Researcher: A phenylalanine on a loop, with other aromatic residues nearby, marks this site on the bleomycin resistance protein from Pseudomonadota. The binder is a nanobody, numbered sequentially along its chain.

Target: MHLARAIPIIRIFSEQKAREFYVDFLGFTVEWEHRFDENFPLYAQVRRSDLILHLSEHHGDATPGSTIFVPMHDIDALHAELQRKDYKYGKPGVETLPWGRVLETVDPFGNRIRFCESPKGE

Starting binder: EVQLVESGGGLVQPGRSLTLSCAASGSISSKSPAGWYRQAPGKQRELVAAIIFDEAYYADSVKGRFTISRDNAKNSIYLQMNSLRPEDTALYYCARIRYGEEPEYYWGQGTQVTVSS

Structure prediction before any mutation:
Amino acid sequence: MHLARAIPIIRIFSEQKAREFYVDFLGFTVEWEHRFDENFPLYAQVRRSDLILHLSEHHGDATPGSTIFVPMHDIDALHAELQRKDYKYGKPGVETLPWGRVLETVDPFGNRIRFCESPKGE
Amino acid sequence: EVQLVESGGGLVQPGRSLTLSCAASGSISSKSPAGWYRQAPGKQRELVAAIIFDEAYYADSVKGRFTISRDNAKNSIYLQMNSLRPEDTALYYCARIRYGEEPEYYWGQGTQVTVSS
Repeated sequence: MHLARAIPIIRIFSEQKAREFYVDFLGFTVEWEHRFDENFPLYAQVRRSDLILHLSEHHGDATPGSTIFVPMHDIDALHAELQRKDYKYGKPGVETLPWGRVLETVDPFGNRIRFCESPKGE
Repeated sequence: EVQLVESGGGLVQPGRSLTLSCAASGSISSKSPAGWYRQAPGKQRELVAAIIFDEAYYADSVKGRFTISRDNAKNSIYLQMNSLRPEDTALYYCARIRYGEEPEYYWGQGTQVTVSS
């Protein structure tokens, strides 16, 4: 039996606000979207690097306010990128903790991504 | 591997009711997003109703007349069609969606509903 990498499902409540955060701010690319019809709830797959997320307006798919932890390299480059962008709801800093340097983002719906670069891994 | 079988279609008079059933078998979750579509002759397939988890959604043309429901134990969805009109005449398809690398639709063969005097 083989278990592959998890794909977190993130509860969203607005396509526009999700696009502003995940695509325009965090630099994800939308790989596909699905709706049953024009005015129905969205389900989408987004990716940046090896990180894949599902963004879901579906009732029951996920609880809002989730948190995912994302190991990464070169957290200062990510921080600099985010500082240059015009995201009006605030920009994250970098905090140094015993297990690494952490940059935490919060989307418009209360979901968090904690990007972390370990002290010994680049 | 995934099979969808519709039933319950037929010829009925305007104003009457029908219940369509769709049983799913194979490797699809009984809680997967599901819907009913219809296609009238010479027209494009259109969504009639969808059920996502426990929420139901309807096309404007059928709101208040049609009701979608599901029975997870039987892996089945239903469409209760009330106050049928001649414009409801169509081949009705059951569909299930699985979200993998891409959205994957699974379709039944369809069941005919004909509303005429």

Modeller: The contacts and outcomes all come from computed structures assessed at the interface, not from measurements. Edited residues belong to the binder, and the residues they touch belong to the target.

Researcher: Take A to Q at position 50 and Y to L at position 57, in CDR2. A50 touches F36 and F40, while Y57 touches F40 and P41.

Modeller: Predicted binding is about the same, so the start remains the current lead. Both replacements keep those partners, which may explain the tolerance.

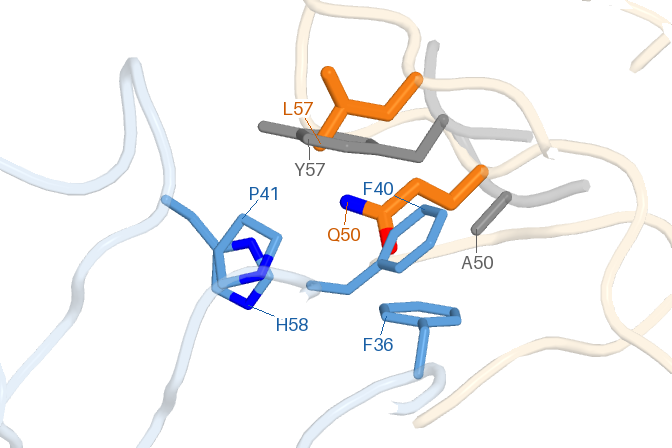
A to Q at position 50 and Y to L at position 57, old side chains gray and new orange, with target F36, F40 and P41 blue. In every panel, a dashed line is a polar contact in that particular model; a bond that most other predictions lack is treated as absent in the text.

Researcher: What about A to L at position 34, Y to V at 57, I to L at 97 and Y to H at 99? A34 grazes F36, and Y57 meets F40 and P41. In CDR3, I97 touches H34 and F36, while Y99 contacts W32, Y43 and H58 and hydrogen-bonds to H34.

Modeller: This variant is expected to be a far weaker binder. It cannot be placed reliably, and no single edit can be blamed.

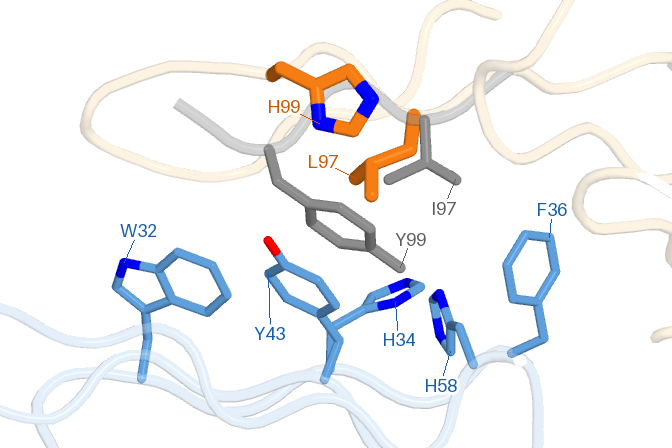
Y to H at position 99 and I to L at 97, overlaid on the earlier pose near target W32, H34 and F36.

Researcher: And G to R at position 35 with I to M at 52? G35, in CDR1, skims F36, and I52 touches F36, P41 and H58.

Modeller: The modelled interaction gets much weaker, with no dependable pose. Arginine may not fit where glycine sits, though methionine could contribute.

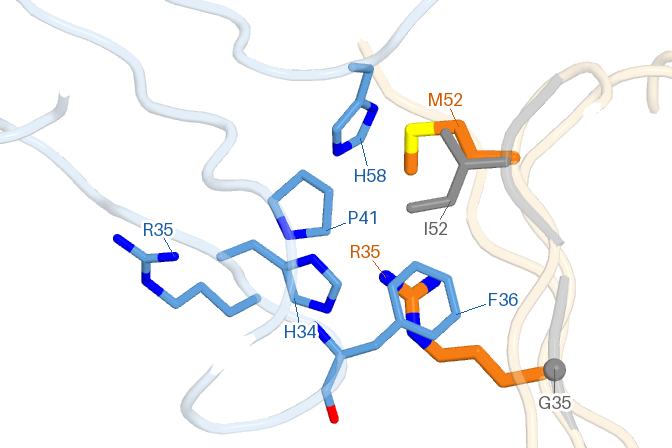
I to M at position 52 and G to R at 35, overlaid on the earlier pose near target F36 and H58.

Researcher: Y to K at position 99 alone, replacing the ring against W32, H34, Y43 and H58?

Modeller: It is predicted to impair binding severely, leaving the placement uncertain. A flexible, charged chain probably cannot replace a ring among these aromatics.

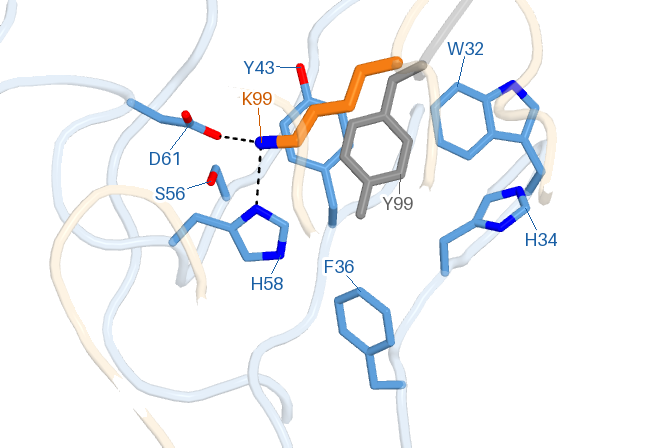
Y to K at position 99, with target W32, H34 and Y43.

Researcher: Y to I at position 57, which rests on F40 and P41?

Modeller: This variant is predicted to bind more tightly and becomes the current lead. I57 touches F36 and F40, and the binder's framework L47 gains a backbone hydrogen bond to D37. The branched side chain may suit the phenylalanine pair, although contacts shift elsewhere too.

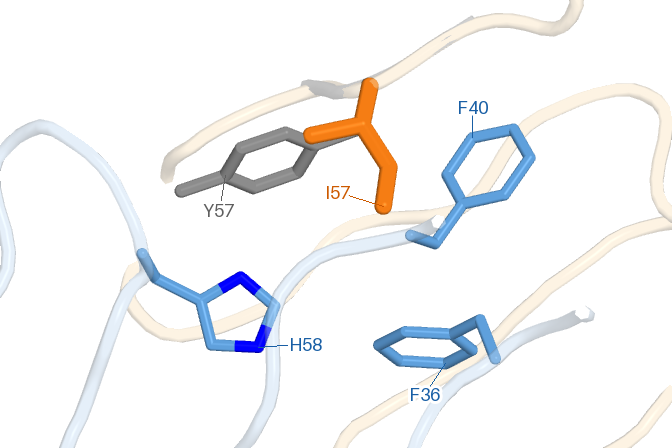
Y to I at position 57, with the old binder overlaid on the new pose near target F36 and F40.

Researcher: F to N at position 53 with Y to R at 99? F53 now touches Y43 and D61, and Y99 touches W32, H34 and Y43.

Modeller: The modelled interaction gets weaker. N53 touches G60 and hydrogen-bonds to D61, but R99 keeps only Y43. Losing W32 and H34 is the likely cost.

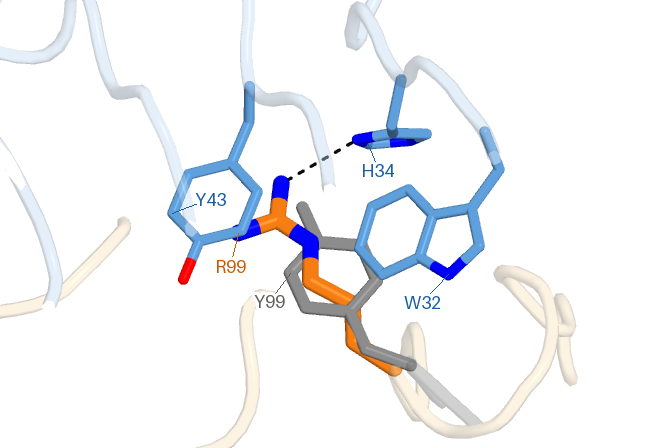
Y to R at position 99, with target W32, H34 and Y43.

Researcher: F to H at position 53 with E to D at 55? F53 lies against Y43 and D61, while E55 touches H58 and H59, hydrogen-bonding to the latter's backbone.

Modeller: It is expected to be a weaker binder. H53 meets G60 and hydrogen-bonds to D61, while D55 merely touches H59. Aspartate's shorter reach may matter, but neither edit is isolated.

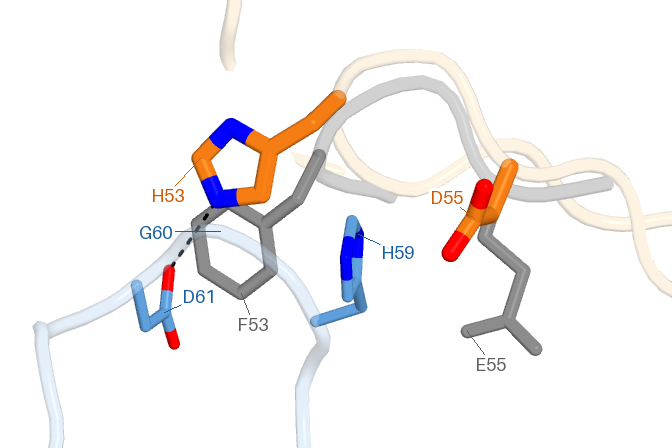
F to H at position 53 and E to D at 55, with the old binder overlaid on the new pose near target H59 and D61.

Researcher: Consider E to S at position 55, Y to V at 58, A to W at 59 and E to V at 101. E55 contacts H58 and H59, Y58 and A59 brush F40, and E101's backbone hydrogen-bonds to W32.

Modeller: Together they are predicted to impair binding greatly. Without a trustworthy pose, contacts cannot explain why.

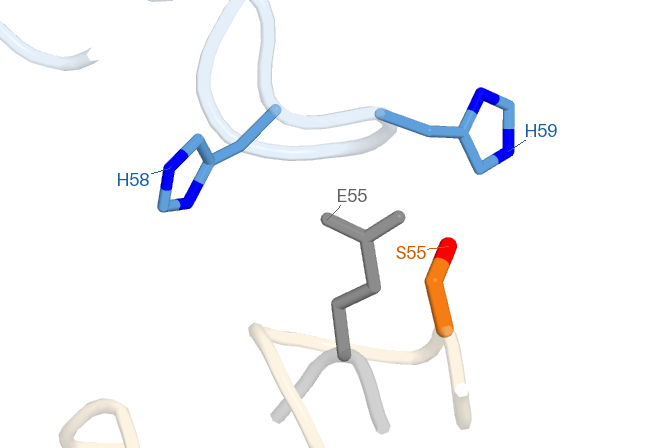
E to S at position 55, with target H58 and H59.

Researcher: And P to Y at position 33, A to D at 50, F to Y at 53 and I to N at 57? P33, A50 and I57 touch F36, I57 also meets F40, and F53 touches Y43 and D61.

Modeller: This variant is predicted to bind far more weakly, and its placement is unclear. Added bulk and polarity around the target's F36 plausibly spoil a hydrophobic fit.

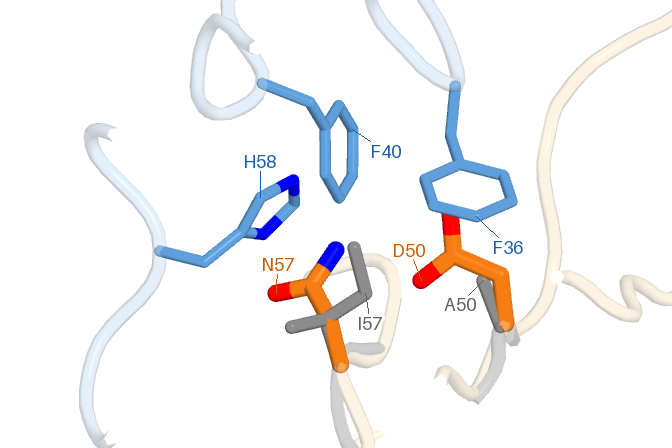
I to N at position 57 and A to D at 50, overlaid on the earlier pose near target F36 and F40.

Researcher: What about F to N at position 53, I to Y at 57, P to L at 103 and Y to R at 105? F53 touches Y43 and D61, I57 touches F36 and F40, P103 touches W32 and H34, and Y105 hydrogen-bonds to H34.

Modeller: The modelled interaction gets stronger, and all four edits enter the current lead. N53 hydrogen-bonds to D61 and H59's backbone, Y57 returns to F40 and P41, L103 covers W32 and H34, and R105 only grazes E33 and H34. Asparagine's bonds and leucine's packing may both help, but their effects cannot be separated.

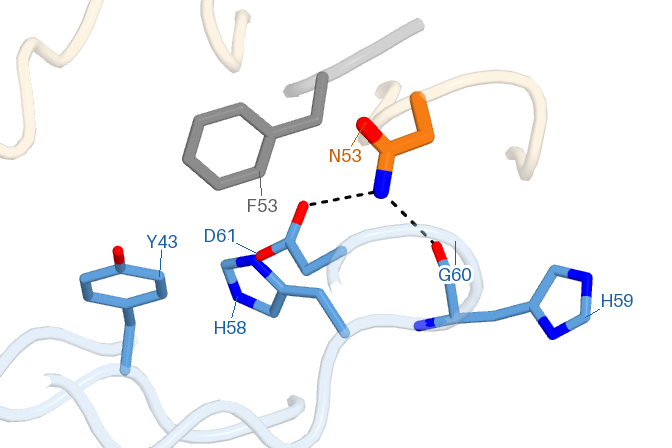
F to N at position 53, with target H59, G60 and D61.

Researcher: L to T at position 103, against W32 and H34?

Modeller: It is expected to be a much weaker binder. T103 loses W32, and the binder's E101 loses a backbone hydrogen bond to Q45. Threonine is probably too short and polar to cover the tryptophan.

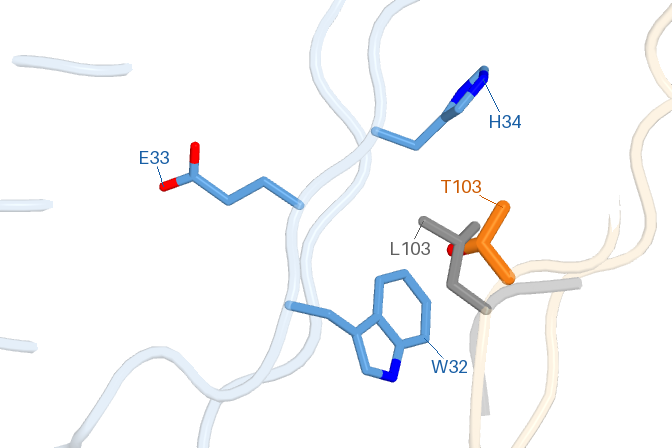
L to T at position 103, with target W32 and H34.

Researcher: E to L at position 101? The glutamate touches I7, and its backbone hydrogen-bonds to W32 and Q45.

Modeller: Predicted binding hardly changes, so the current lead keeps E101. Leucine preserves those contacts, presumably because the bonds need only the backbone.

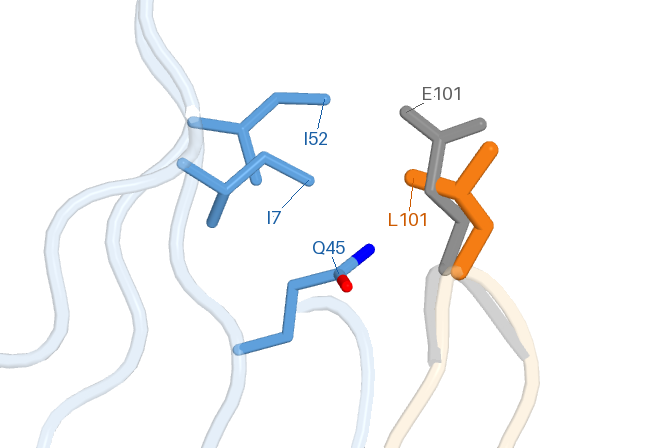
E to L at position 101, with target I7 and Q45.

Researcher: E to V at position 55, which now just rests on H59?

Modeller: The modelled interaction stays about level, and E55 remains. Valine also touches H59, suggesting that charge matters little here.

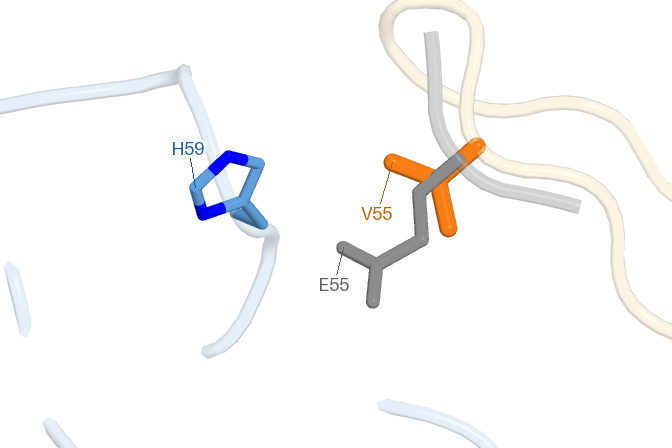
E to V at position 55, with target H59.

Researcher: I to V at position 52 with R to Q at 105? I52 contacts F36 and H58, while R105 skims E33 and H34.

Modeller: The pair is predicted to improve binding and joins the current lead. V52 keeps both partners, and Q105 brushes H34. The contacts do not explain the gain, though a snugger fit or removal of charge might.

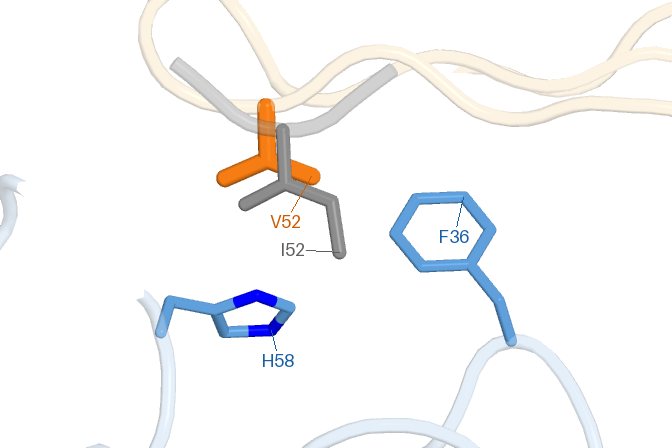
I to V at position 52, with target F36 and H58.

Researcher: I to T at position 97 with G to Q at 100? I97 touches H34 and F36, and G100's backbone hydrogen-bonds to H54.

Modeller: This variant is predicted to bind more weakly. T97 loses F36 and Q100 loses the bond, which apparently outweighs a new salt bridge from the binder's E101 to R5.

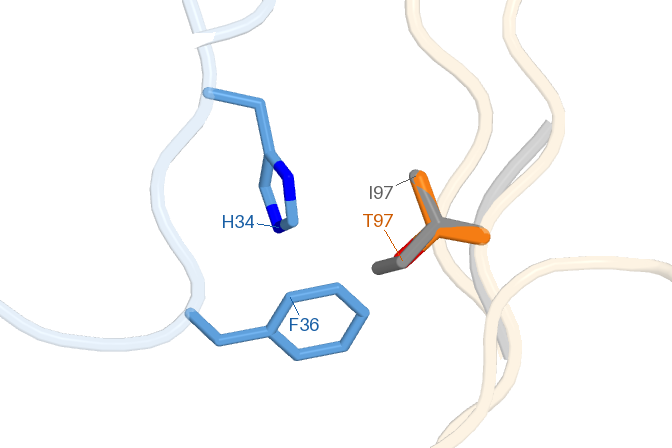
I to T at position 97, with target H34 and F36.

Researcher: Take Y to L at position 99, E to M at 101, E to V at 102 and L to N at 103. All four old residues meet W32, E102 only faintly. Y99 also contacts H34 and Y43, E101 contacts I7 and Q45, and L103 contacts H34.

Modeller: The modelled interaction gets far weaker. L99 still packs but lacks the hydrogen bond to H34, and N103 trades H34 for a bond to E33's backbone. M101 and V102 keep the old contacts, so a looser hold on H34 is a plausible cause.

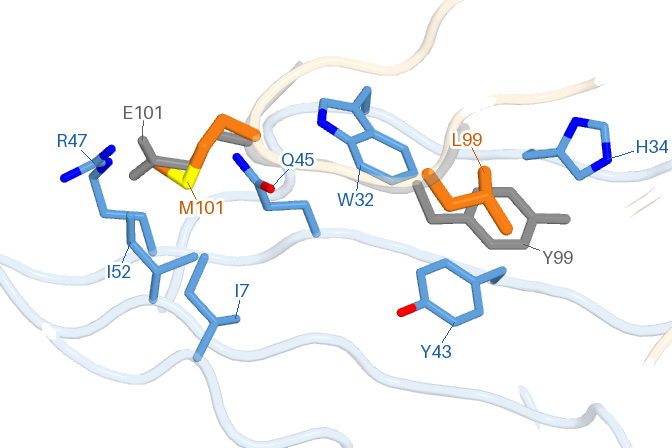
Y to L at position 99 and E to M at 101, with target W32, H34 and Q45.

Researcher: V to G at position 52, beside F36 and H58?

Modeller: It is predicted to impair binding. Glycine loses F36 and scarcely reaches H58, while the binder's N53 swaps its hydrogen bonds for one to G60's backbone. Valine likely both packs and steadies the loop.

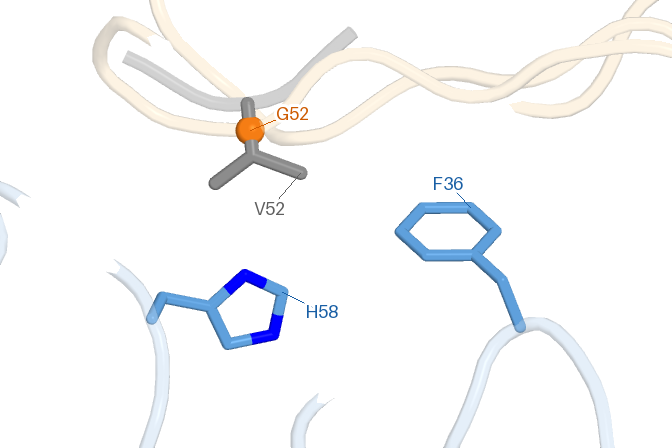
V to G at position 52, with target F36 and H58.

Researcher: P to V at position 33 with G to L at 100? P33 touches F36, and G100 bonds to H54.

Modeller: It is expected to be a weaker binder. V33 retains F36, but L100 loses the backbone bond, as Q100 does. Glycine may allow a shape that larger residues resist, though neither variant isolates it.

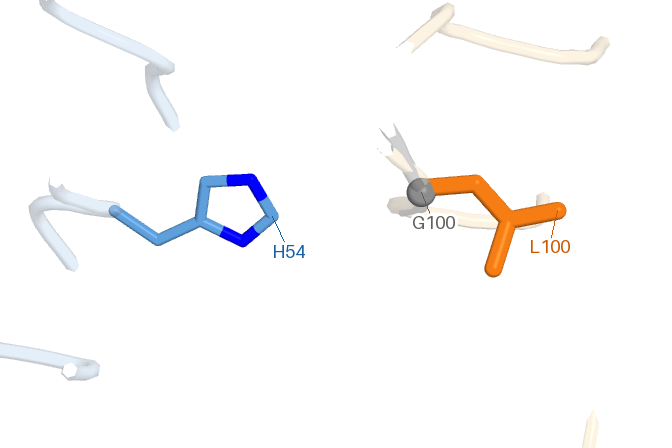
G to L at position 100, with target H54.

Researcher: Which design ranks highest overall?

Modeller: The current lead, which differs from the start by V52, N53, L103 and Q105. It is predicted to bind far more tightly than the start, with a confidently modelled interface.

Final binder: EVQLVESGGGLVQPGRSLTLSCAASGSISSKSPAGWYRQAPGKQRELVAAIVNDEAYYADSVKGRFTISRDNAKNSIYLQMNSLRPEDTALYYCARIRYGEELEQYWGQGTQVTVSS

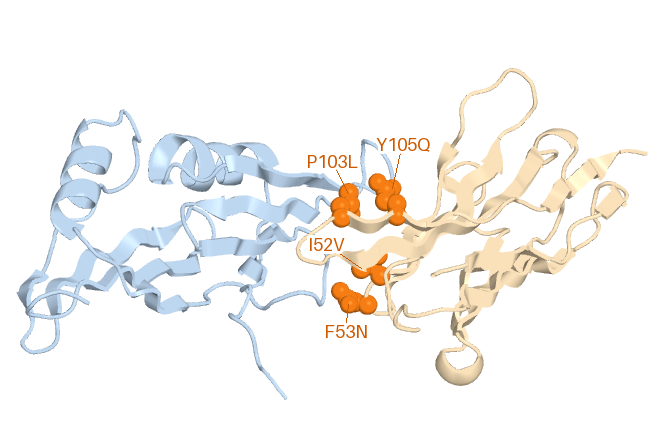
The whole final complex, target pale blue and binder pale orange, with side chains that differ from the start as orange spheres.

Researcher: What does this target want from a binder?

Modeller: The predictions favor surrounding the target's F36 with the binder's largely hydrophobic P33, Y37, L47, A50, V52 and I97, with tyrosine or isoleucine at 57 against F40. They favor covering the target's W32 and H34 with an aromatic, hydrogen-bonding Y99 and a nonpolar L103. Polar N53 appears to suit the target's H59 to D61 loop, while G100 and E101 supply backbone bonds. Position 55 tolerates valine, and 101 tolerates leucine.

They disfavor replacing Y99, putting short polar residues at 103 or removing the side chain at 52. Less certainly, since those edits come in combinations, they discourage a side chain at 100 and added bulk or polarity around the target's F36.